User: The target is an AfsR/SARP family transcriptional regulator from Actinomycetes.

Target sequence: MPLHFDLLGPLTVSRDGRPVALGSTKQQLVLAALLLRPGEAISANELMTMVWGDQSPASAAANLRTYLRGLRQALDCAAGERRRILTTSGGYLLRVEPDERDVDRFDAAAARGRAALAAGDPAAALPELALALGMWRG

Starting minibinder: LKDKNSEAVKEIEKLQEELKISLILSILDLMGENLEKYKKNPEINKKLFKFKKRFEKVVEEGSDIEKLKELYKEMKEIVKEVESQ

Backbone model:
Amino acid sequence: MPLHFDLLGPLTVSRDGRPVALGSTKQQLVLAALLLRPGEAISANELMTMVWGDQSPASAAANLRTYLRGLRQALDCAAGERRRILTTSGGYLLRVEPDERDVDRFDAAAARGRAALAAGDPAAALPELALALGMWRG
Amino acid sequence: LKDKNSEAVKEIEKLQEELKISLILSILDLMGENLEKYKKNPEINKKLFKFKKRFEKVVEEGSDIEKLKELYKEMKEIVKEVESQ
């Protein structure tokens, strides 16, 4: 069963309806950064800036590697599932399948509402836009 | 055999409904386009959540156009604040 990533509120991850333990607050910040740009390689330097801002400790690079190891352990499944966090020459990226993020469902509902408005059917647009708004939990 | 006054009233009503939907969509675009910046700033994210609750209530209660215009102005101020990061 696929993972589900909830970003339009507190960060949560579930697998088969069961929560996945995500580790420390800083480890979760790394995951959030990757989830906001899925499939996009983010450099180690950019990830460190996202986690610590201008206040990176001397150990930031080592800490980042520890967080990525923890996230791989949390997100990797047993047999048959593809790895989620990849190391590339440009940095680290997270593989996300279609509709695994609540943001994807938000974007799809907003797009359906936009299409209905463009077709001159505001009555059909409203339920889609209300659905998109309702996904926003905080 | 057209009643121009009746057709004009229907056109105005349709334009008003389309304006309501355009305002709602514009607010949603501003919310979605800046998600990364909101996640980085907890105080602004709290403002956004309070805003979302009021916006949701307005949509559920019939999407009053004057309330939607006020919400749109408020949302633009939230975006301005988060973009100054």
């Amino acid at each position: 069963m696929p993972l589900h990533f909830d970003l339009l509120g507190p960060l949560t991850v579930s697998r088969d309806g069961r929560p996945v333990a995500l580790g420390s607050t800083k480890q979760q910040l790394v995951l959030a950064a990757l989830l906001l740009r899925p499939g996009e390689a983010i450099s180690a330097n950019e990830l460190m800036t996202m986690v610590w801002g201008d206040q990176s400790p001397a150990s930031a690079a080592a800490n980042l590697r520890t967080y990525l190891r923890g996230l791989r352990q949390a997100l990797d499944c047993a047999a048959g599932e593809r790895r989620r966090i990849l190391t590339t020459s440009g940095g680290y990226l997270l593989r996300v399948e279609p509709d695994e993020r609540d943001v994807d469902r938000f974007d799809a509902a907003a797009a359906r509402g936009r299409a209905a408005l463009a077709a001159g059917d505001p009555a059909a647009a409203l339920p889609e836009l209300a659905l998109a708004l309702g996904m926003w939990r905080g | 055999l057209k009643d121009k006054n009746s057709e004009a009233v229907k056109e105005i009503e349709k334009l008003q409904e389309e304006l309501k939907i355009s305002l709602i969509l514009s607010i949603l675009d501003l919310m979605g386009e800046n998600l990364e910046k909101y996640k980085k700033n907890p105080e602004i994210n709290k403002k956004l959540f309070k805003f979302k609750k009021r916006f949701e209530k307005v949509v559920e209660e019939g999407s009053d156009i004057e309330k939607l215009k006020e919400l749109y102005k408020e949302m633009k101020e939230i975006v301005k604040e988060v973009e100054s990061q």

Expert: The structures and binding effects discussed here, however believable, are computed predictions and not measurements.

User: What happens on mutating the binder's leucine 28 to phenylalanine?

Expert: It is predicted to impair binding severely. Leu28, in the first helix, rests against the target's Phe106, Leu129 and Leu133. The ring keeps these partners and adds Ala132, but the binder's Met31 loses Leu133. The site may be too tight for a ring to enter without disturbing its neighbors. The starting design remains the reference.

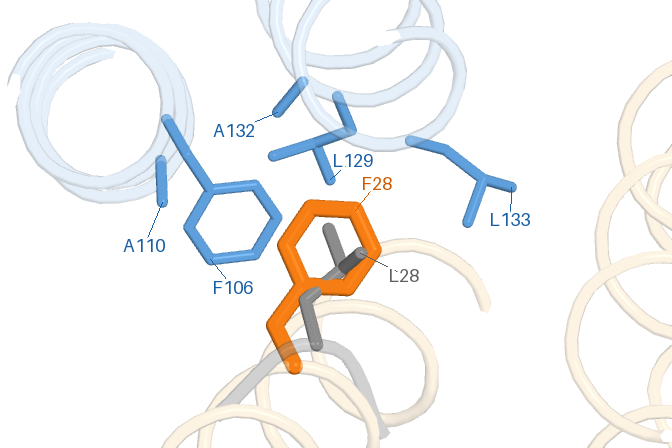
Leucine 28 to phenylalanine near the target's Phe106, Leu129 and Leu133, with the old side chain gray, the new one orange and target residues blue. Throughout, dashed lines are the polar contacts of just the one model drawn; some don't hold up in repeat predictions, and the text doesn't count them.

User: And glutamate 18 to aspartate?

Expert: This mutation is predicted to impair binding. Glu18, in the first helix, lies against the target's Leu117 and Pro122, whereas aspartate finds no lasting partner. The binder shifts, and its Glu36 leaves the target's Leu36. The charge is the same, so the missing methylene probably matters.

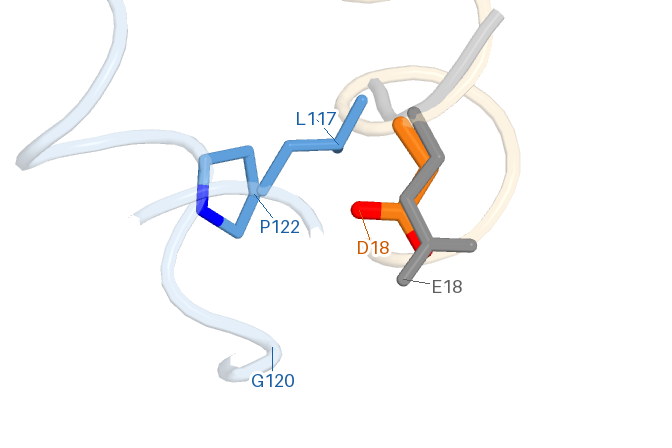
Glutamate 18 to aspartate, beside the target's Leu117 and Pro122.

User: How does leucine 25 to lysine fare?

Expert: The prediction is that it greatly impairs binding. Leu25, also in the first helix, sits against the target's Arg114 and Leu129. With lysine, the binder cannot be placed reliably. A positive charge between an arginine and a leucine is plausibly unwelcome to both.

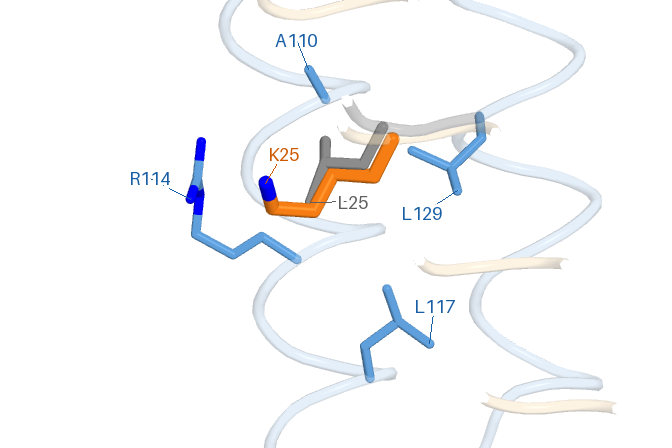
Leucine 25 to lysine, with the target's Arg114, Leu117 and Leu129.

User: What about glutamate 56 to aspartate?

Expert: Binding is predicted to be badly impaired. Glu56, in the third helix, leans on the target's Leu133. Aspartate has no consistent contact, and the binder adopts another arrangement. The shorter chain probably offers less carbon for Leu133 to rest on.

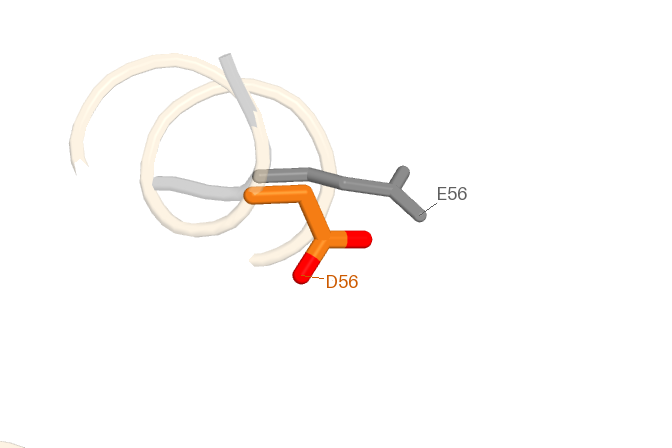
Glutamate 56 to aspartate, with the old binder superimposed on the new pose and no target residue near enough to draw.

User: What does methionine 31 to phenylalanine do?

Expert: It is predicted to impair binding sharply. Met31, late in the first helix, fits against the target's Leu133 and Trp136, and the candidate has no dependable placement. Both side chains are hydrophobic, which suggests that methionine's slim, flexible shape is what suits this spot.

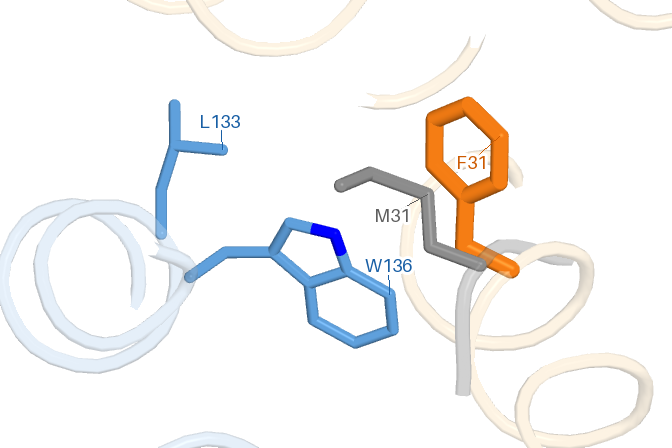
Methionine 31 to phenylalanine near the target's Leu133 and Trp136, with the candidate overlaid on the reference pose.

User: And leucine 28 to glutamine?

Expert: This is predicted to impair binding heavily, and the binder's position becomes uncertain. Glutamine is close to leucine in size, but brings a polar amide to the greasy patch of the target's Phe106, Leu129 and Leu133. It would likely give up water there with little in return.

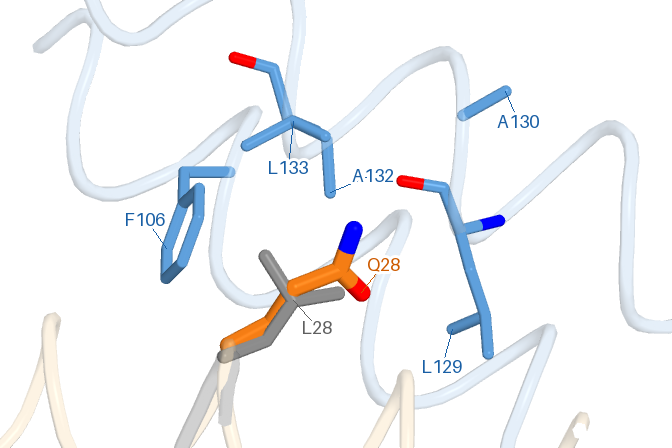
Leucine 28 to glutamine near the target's Phe106, Leu129 and Leu133, with the candidate overlaid on the reference pose.

User: What comes of phenylalanine 49 to leucine?

Expert: Leucine is predicted to impair binding. Phe49, in the third helix, covers Arg137 and Gly138 in the loop ending the target sequence. Leucine retains only Gly138, so a broad ring seems better able to span this stretch.

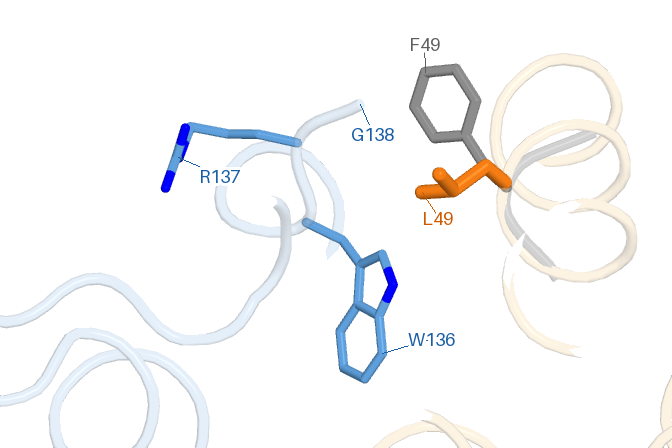
Phenylalanine 49 to leucine, by the target's Trp136, Arg137 and Gly138.

User: How about leucine 25 to glutamine?

Expert: The mutation is predicted to impair binding, though less than lysine does. Glutamine stays against the target's Arg114 but lets go of Leu129. Together, the two candidates suggest that this position needs a nonpolar side chain, and that a positive charge adds to the cost.

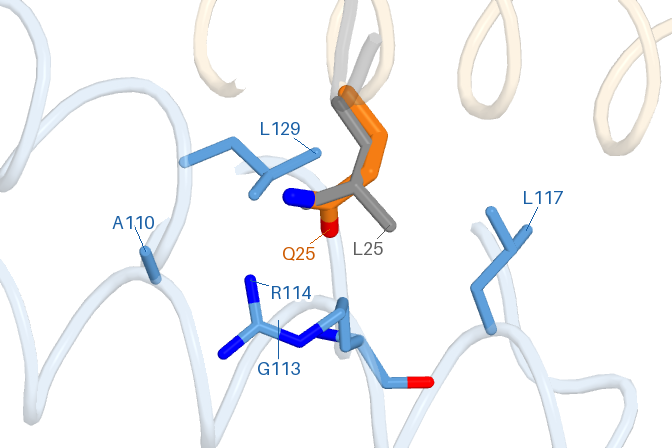
Leucine 25 to glutamine, with the target's Arg114 and Leu129.

User: And leucine 28 to arginine?

Expert: Arginine is predicted to impair binding. It makes no sustained contact in place of leucine's hold on the target's Phe106, Leu129 and Leu133, and the binder settles differently. That fits a site preferring a compact nonpolar group, although the contacts leave unclear why arginine costs less than phenylalanine or glutamine.

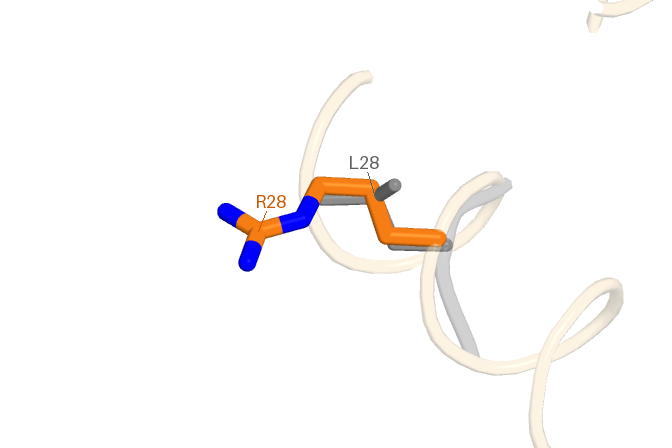
Leucine 28 to arginine, with the old binder superimposed on the new pose and no target residue within drawing range.

User: What is the effect of glutamate 56 to glutamine?

Expert: It is predicted to improve binding. Glutamine lies against the target's Leu133 just as glutamate does, so the contacts alone do not account for the gain. Possibly it helps to keep the length that aspartate lacks while removing a negative charge beside a hydrophobic residue. This candidate becomes the reference.

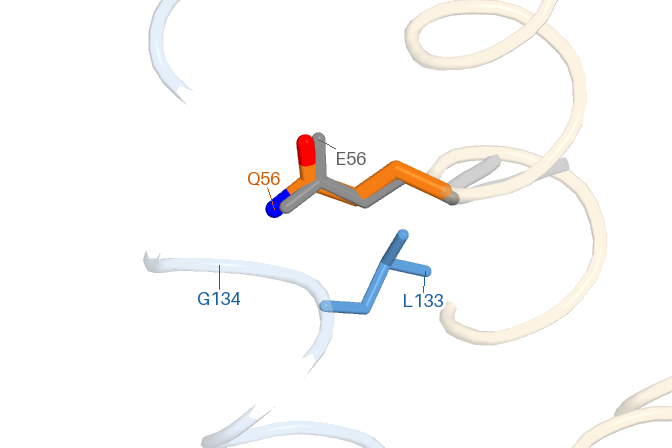
Glutamate 56 to glutamine, next to the target's Leu133 and Gly134.

User: What about isoleucine 21 to arginine?

Expert: Binding is predicted to be strongly impaired. Ile21, in the first helix, nestles among the target's Leu117, Pro122, Ala125 and Leu126. Arginine trades Ala125 for Leu129. The binder's Leu25 picks up Leu117, but Glu18 loses it, and Met31 loses Leu133. A long, charged chain seems a poor fit for this nonpolar hollow, however much of it the chain touches.

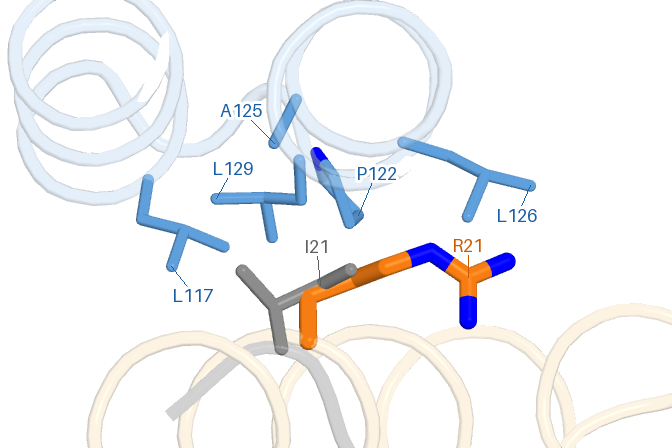
Isoleucine 21 to arginine, among the target's Leu117, Pro122, Ala125, Leu126 and Leu129.

User: And lysine 52 to phenylalanine?

Expert: This is predicted to impair binding by a wide margin. Lys52, in the third helix, lays its chain along the target's Leu133 and Trp136 and hydrogen bonds to the Trp136 backbone. Phenylalanine's side chain cannot make that bond, which may be why no trustworthy arrangement emerges.

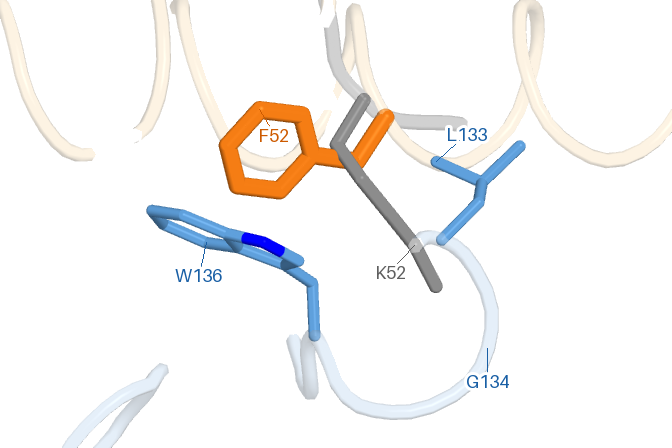
Lysine 52 to phenylalanine, near the target's Leu133 and Trp136.

User: How does asparagine 45 to tyrosine fare?

Expert: Tyrosine is predicted to improve binding greatly. Asn45, in the third helix, only grazes the target's Gly138. Tyrosine reaches Gly9 and Trp136 and hydrogen bonds to the backbone of Arg137. It appears to fill unused space between two target loops, offering both a broad ring and a polar group. The candidate, which also carries Gln56, is the new reference.

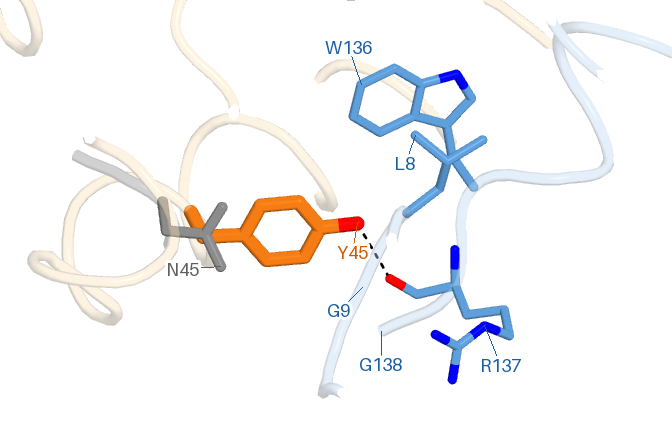
Asparagine 45 to tyrosine, with the target's Gly9, Trp136, Arg137 and Gly138.

User: What does glutamate 17 to glutamine do?

Expert: It is predicted to leave binding essentially unchanged. Either side chain rests on the target's Pro122 from the first helix, and an added contact between the binder's Ile21 and the target's Leu129 brings no clear benefit. Charge seems unimportant here, and the reference keeps Glu17.

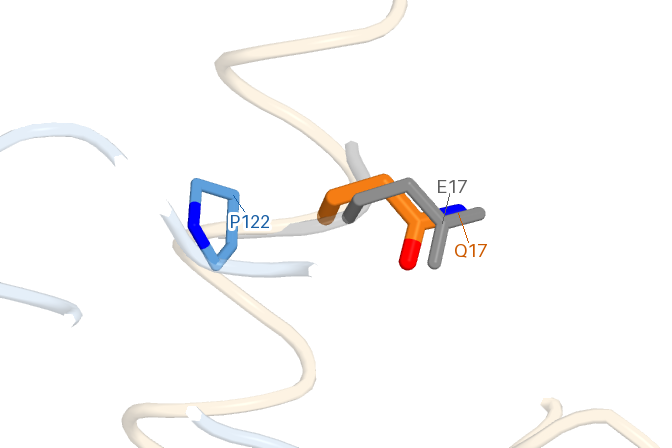
Glutamate 17 to glutamine, beside the target's Pro122.

User: And lysine 39 to isoleucine?

Expert: This mutation is predicted to improve binding. Lys39, in the second helix, hydrogen bonds to the backbone of the target's Leu7 and Gly9 and touches Leu7 and Ala32. Isoleucine gives up those bonds and sits against Ala32 and Leu36. The binder's Glu36 also gains the target's Met50, and Tyr45 settles against Arg137. Covering nonpolar surface without burying a charge probably outweighs the lost bonds. Ile39 joins Tyr45 and Gln56 in the reference.

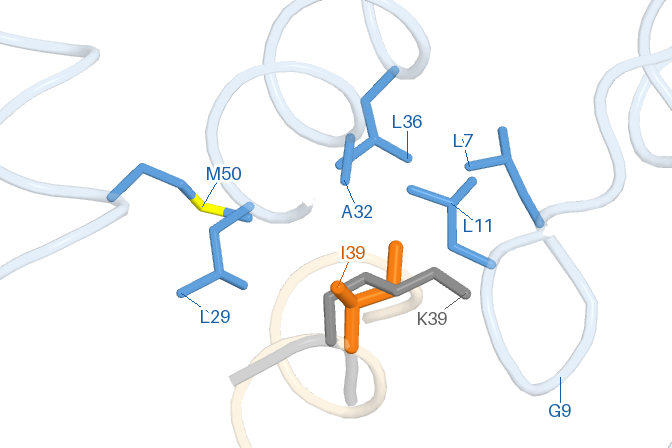
Lysine 39 to isoleucine, near the target's Leu7, Gly9, Ala32 and Leu36.

User: What about phenylalanine 49 to lysine?

Expert: Lysine is predicted to impair binding. In the current reference, Phe49 spreads over the target's Trp136, Arg137 and Gly138. Lysine keeps only Gly138, hydrogen bonding to its backbone. The binder's Tyr45 also leaves Arg137 and bonds instead to the backbone of the target's Leu7 and Gly9. The new bonds apparently cannot replace the ring's coverage.

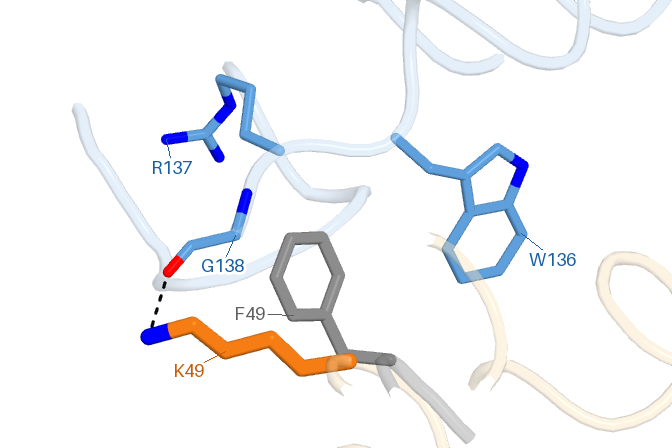
Phenylalanine 49 to lysine, by the target's Trp136, Arg137 and Gly138.

User: How about glutamine 56 to arginine?

Expert: Binding is predicted to stay about the same. Glutamine rests on the target's Leu133, while arginine only brushes Leu133 and Gly134. Given the aspartate and glutamate results, avoiding a negative charge, especially on a short chain, may matter more than close contact. Gln56 stays in the reference.

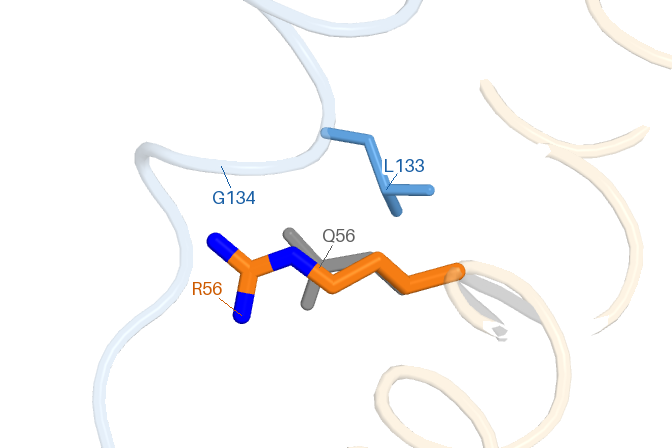
Glutamine 56 to arginine, next to the target's Leu133 and Gly134.

User: And isoleucine 24 to serine?

Expert: It is predicted to impair binding. Serine, like isoleucine, touches the target's Leu129 from the first helix, but the binder's Leu25 loses that residue while Val59 moves against it. A small polar side chain probably covers Leu129 less well and loosens the fit around it.

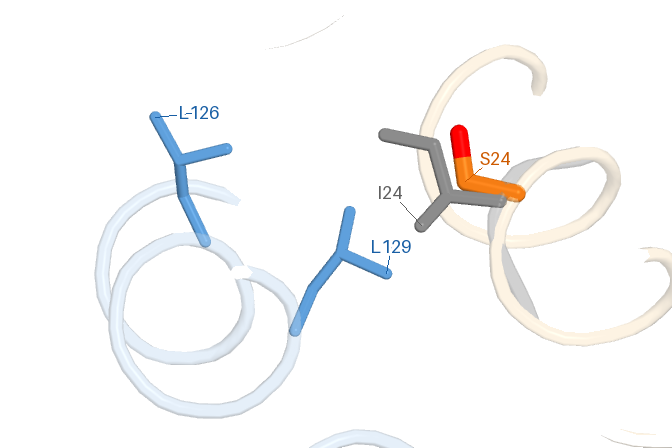
Isoleucine 24 to serine, with the target's Leu126 and Leu129.

User: What happens with phenylalanine 49 to histidine?

Expert: Histidine is predicted to impair binding. It keeps the target's Arg137 and Gly138, adds Gly9 and hydrogen bonds to the Arg137 backbone, but loses Trp136. As with lysine, the binder's Tyr45 switches from Arg137 to the backbone of the target's Leu7 and Gly9. All the replacements tried here point to a preference for a large nonpolar ring, so Phe49 stays.

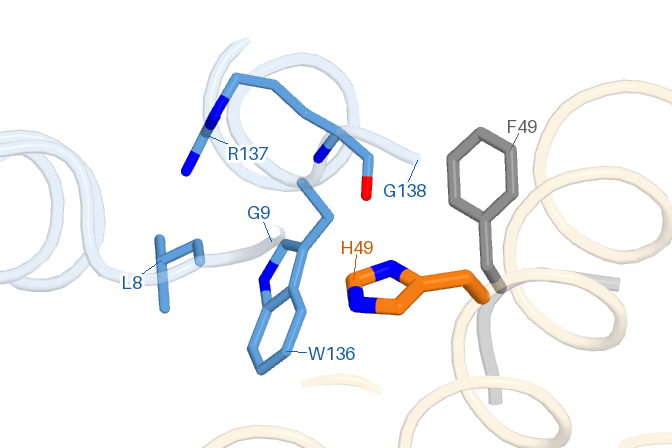
Phenylalanine 49 to histidine, near the target's Gly9, Trp136, Arg137 and Gly138.

User: Which design comes out best overall?

Expert: The best combines glutamate 56 to glutamine, asparagine 45 to tyrosine and lysine 39 to isoleucine. It is predicted to bind much better than the starting design, with a confidently modelled interface.

Its sequence is: LKDKNSEAVKEIEKLQEELKISLILSILDLMGENLEKYIKNPEIYKKLFKFKKRFQKVVEEGSDIEKLKELYKEMKEIVKEVESQ

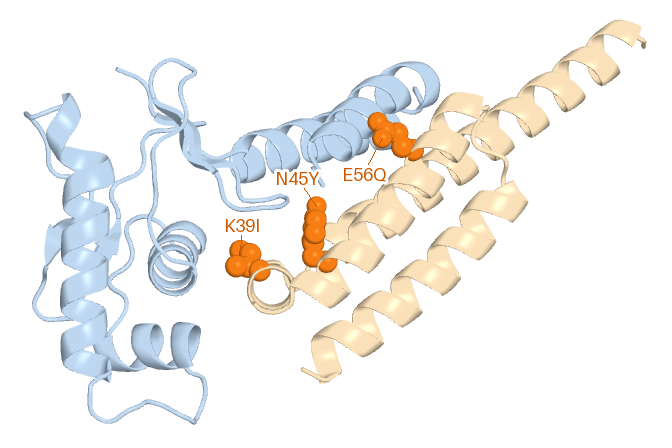
The whole final complex, with the target pale blue, the binder pale orange and the side chains that differ from the start as orange spheres.

User: What does this target want from a binder?

Expert: The predictions favor nonpolar, nonaromatic side chains at binder positions 21, 24, 25, 28 and 31, covering the target's helical surface from Phe106 and Leu117 to Leu129 and Leu133. Polar or charged replacements fare poorly wherever tried in this row, as do rings at 28 and 31.

Rings are favored at the target's terminal loop, Trp136 to Gly138, where the binder's Tyr45 adds a backbone hydrogen bond and Phe49 supplies a broad nonpolar face. Position 52 suits lysine, with both a carbon chain and a hydrogen bond donor, while 39 prefers isoleucine against the target's Ala32 and Leu36. The binder's Leu35, Leu48 and Phe55 also make contact, and its Asp29 forms a salt bridge with the target's Arg114, but their importance is untested.

Among the polar positions, the predictions favor glutamate at 18 and glutamine or arginine at 56, with aspartate best avoided at both, while 17 accepts glutamate or glutamine. They also argue against trading well-fitted nonpolar contact for extra hydrogen bonds.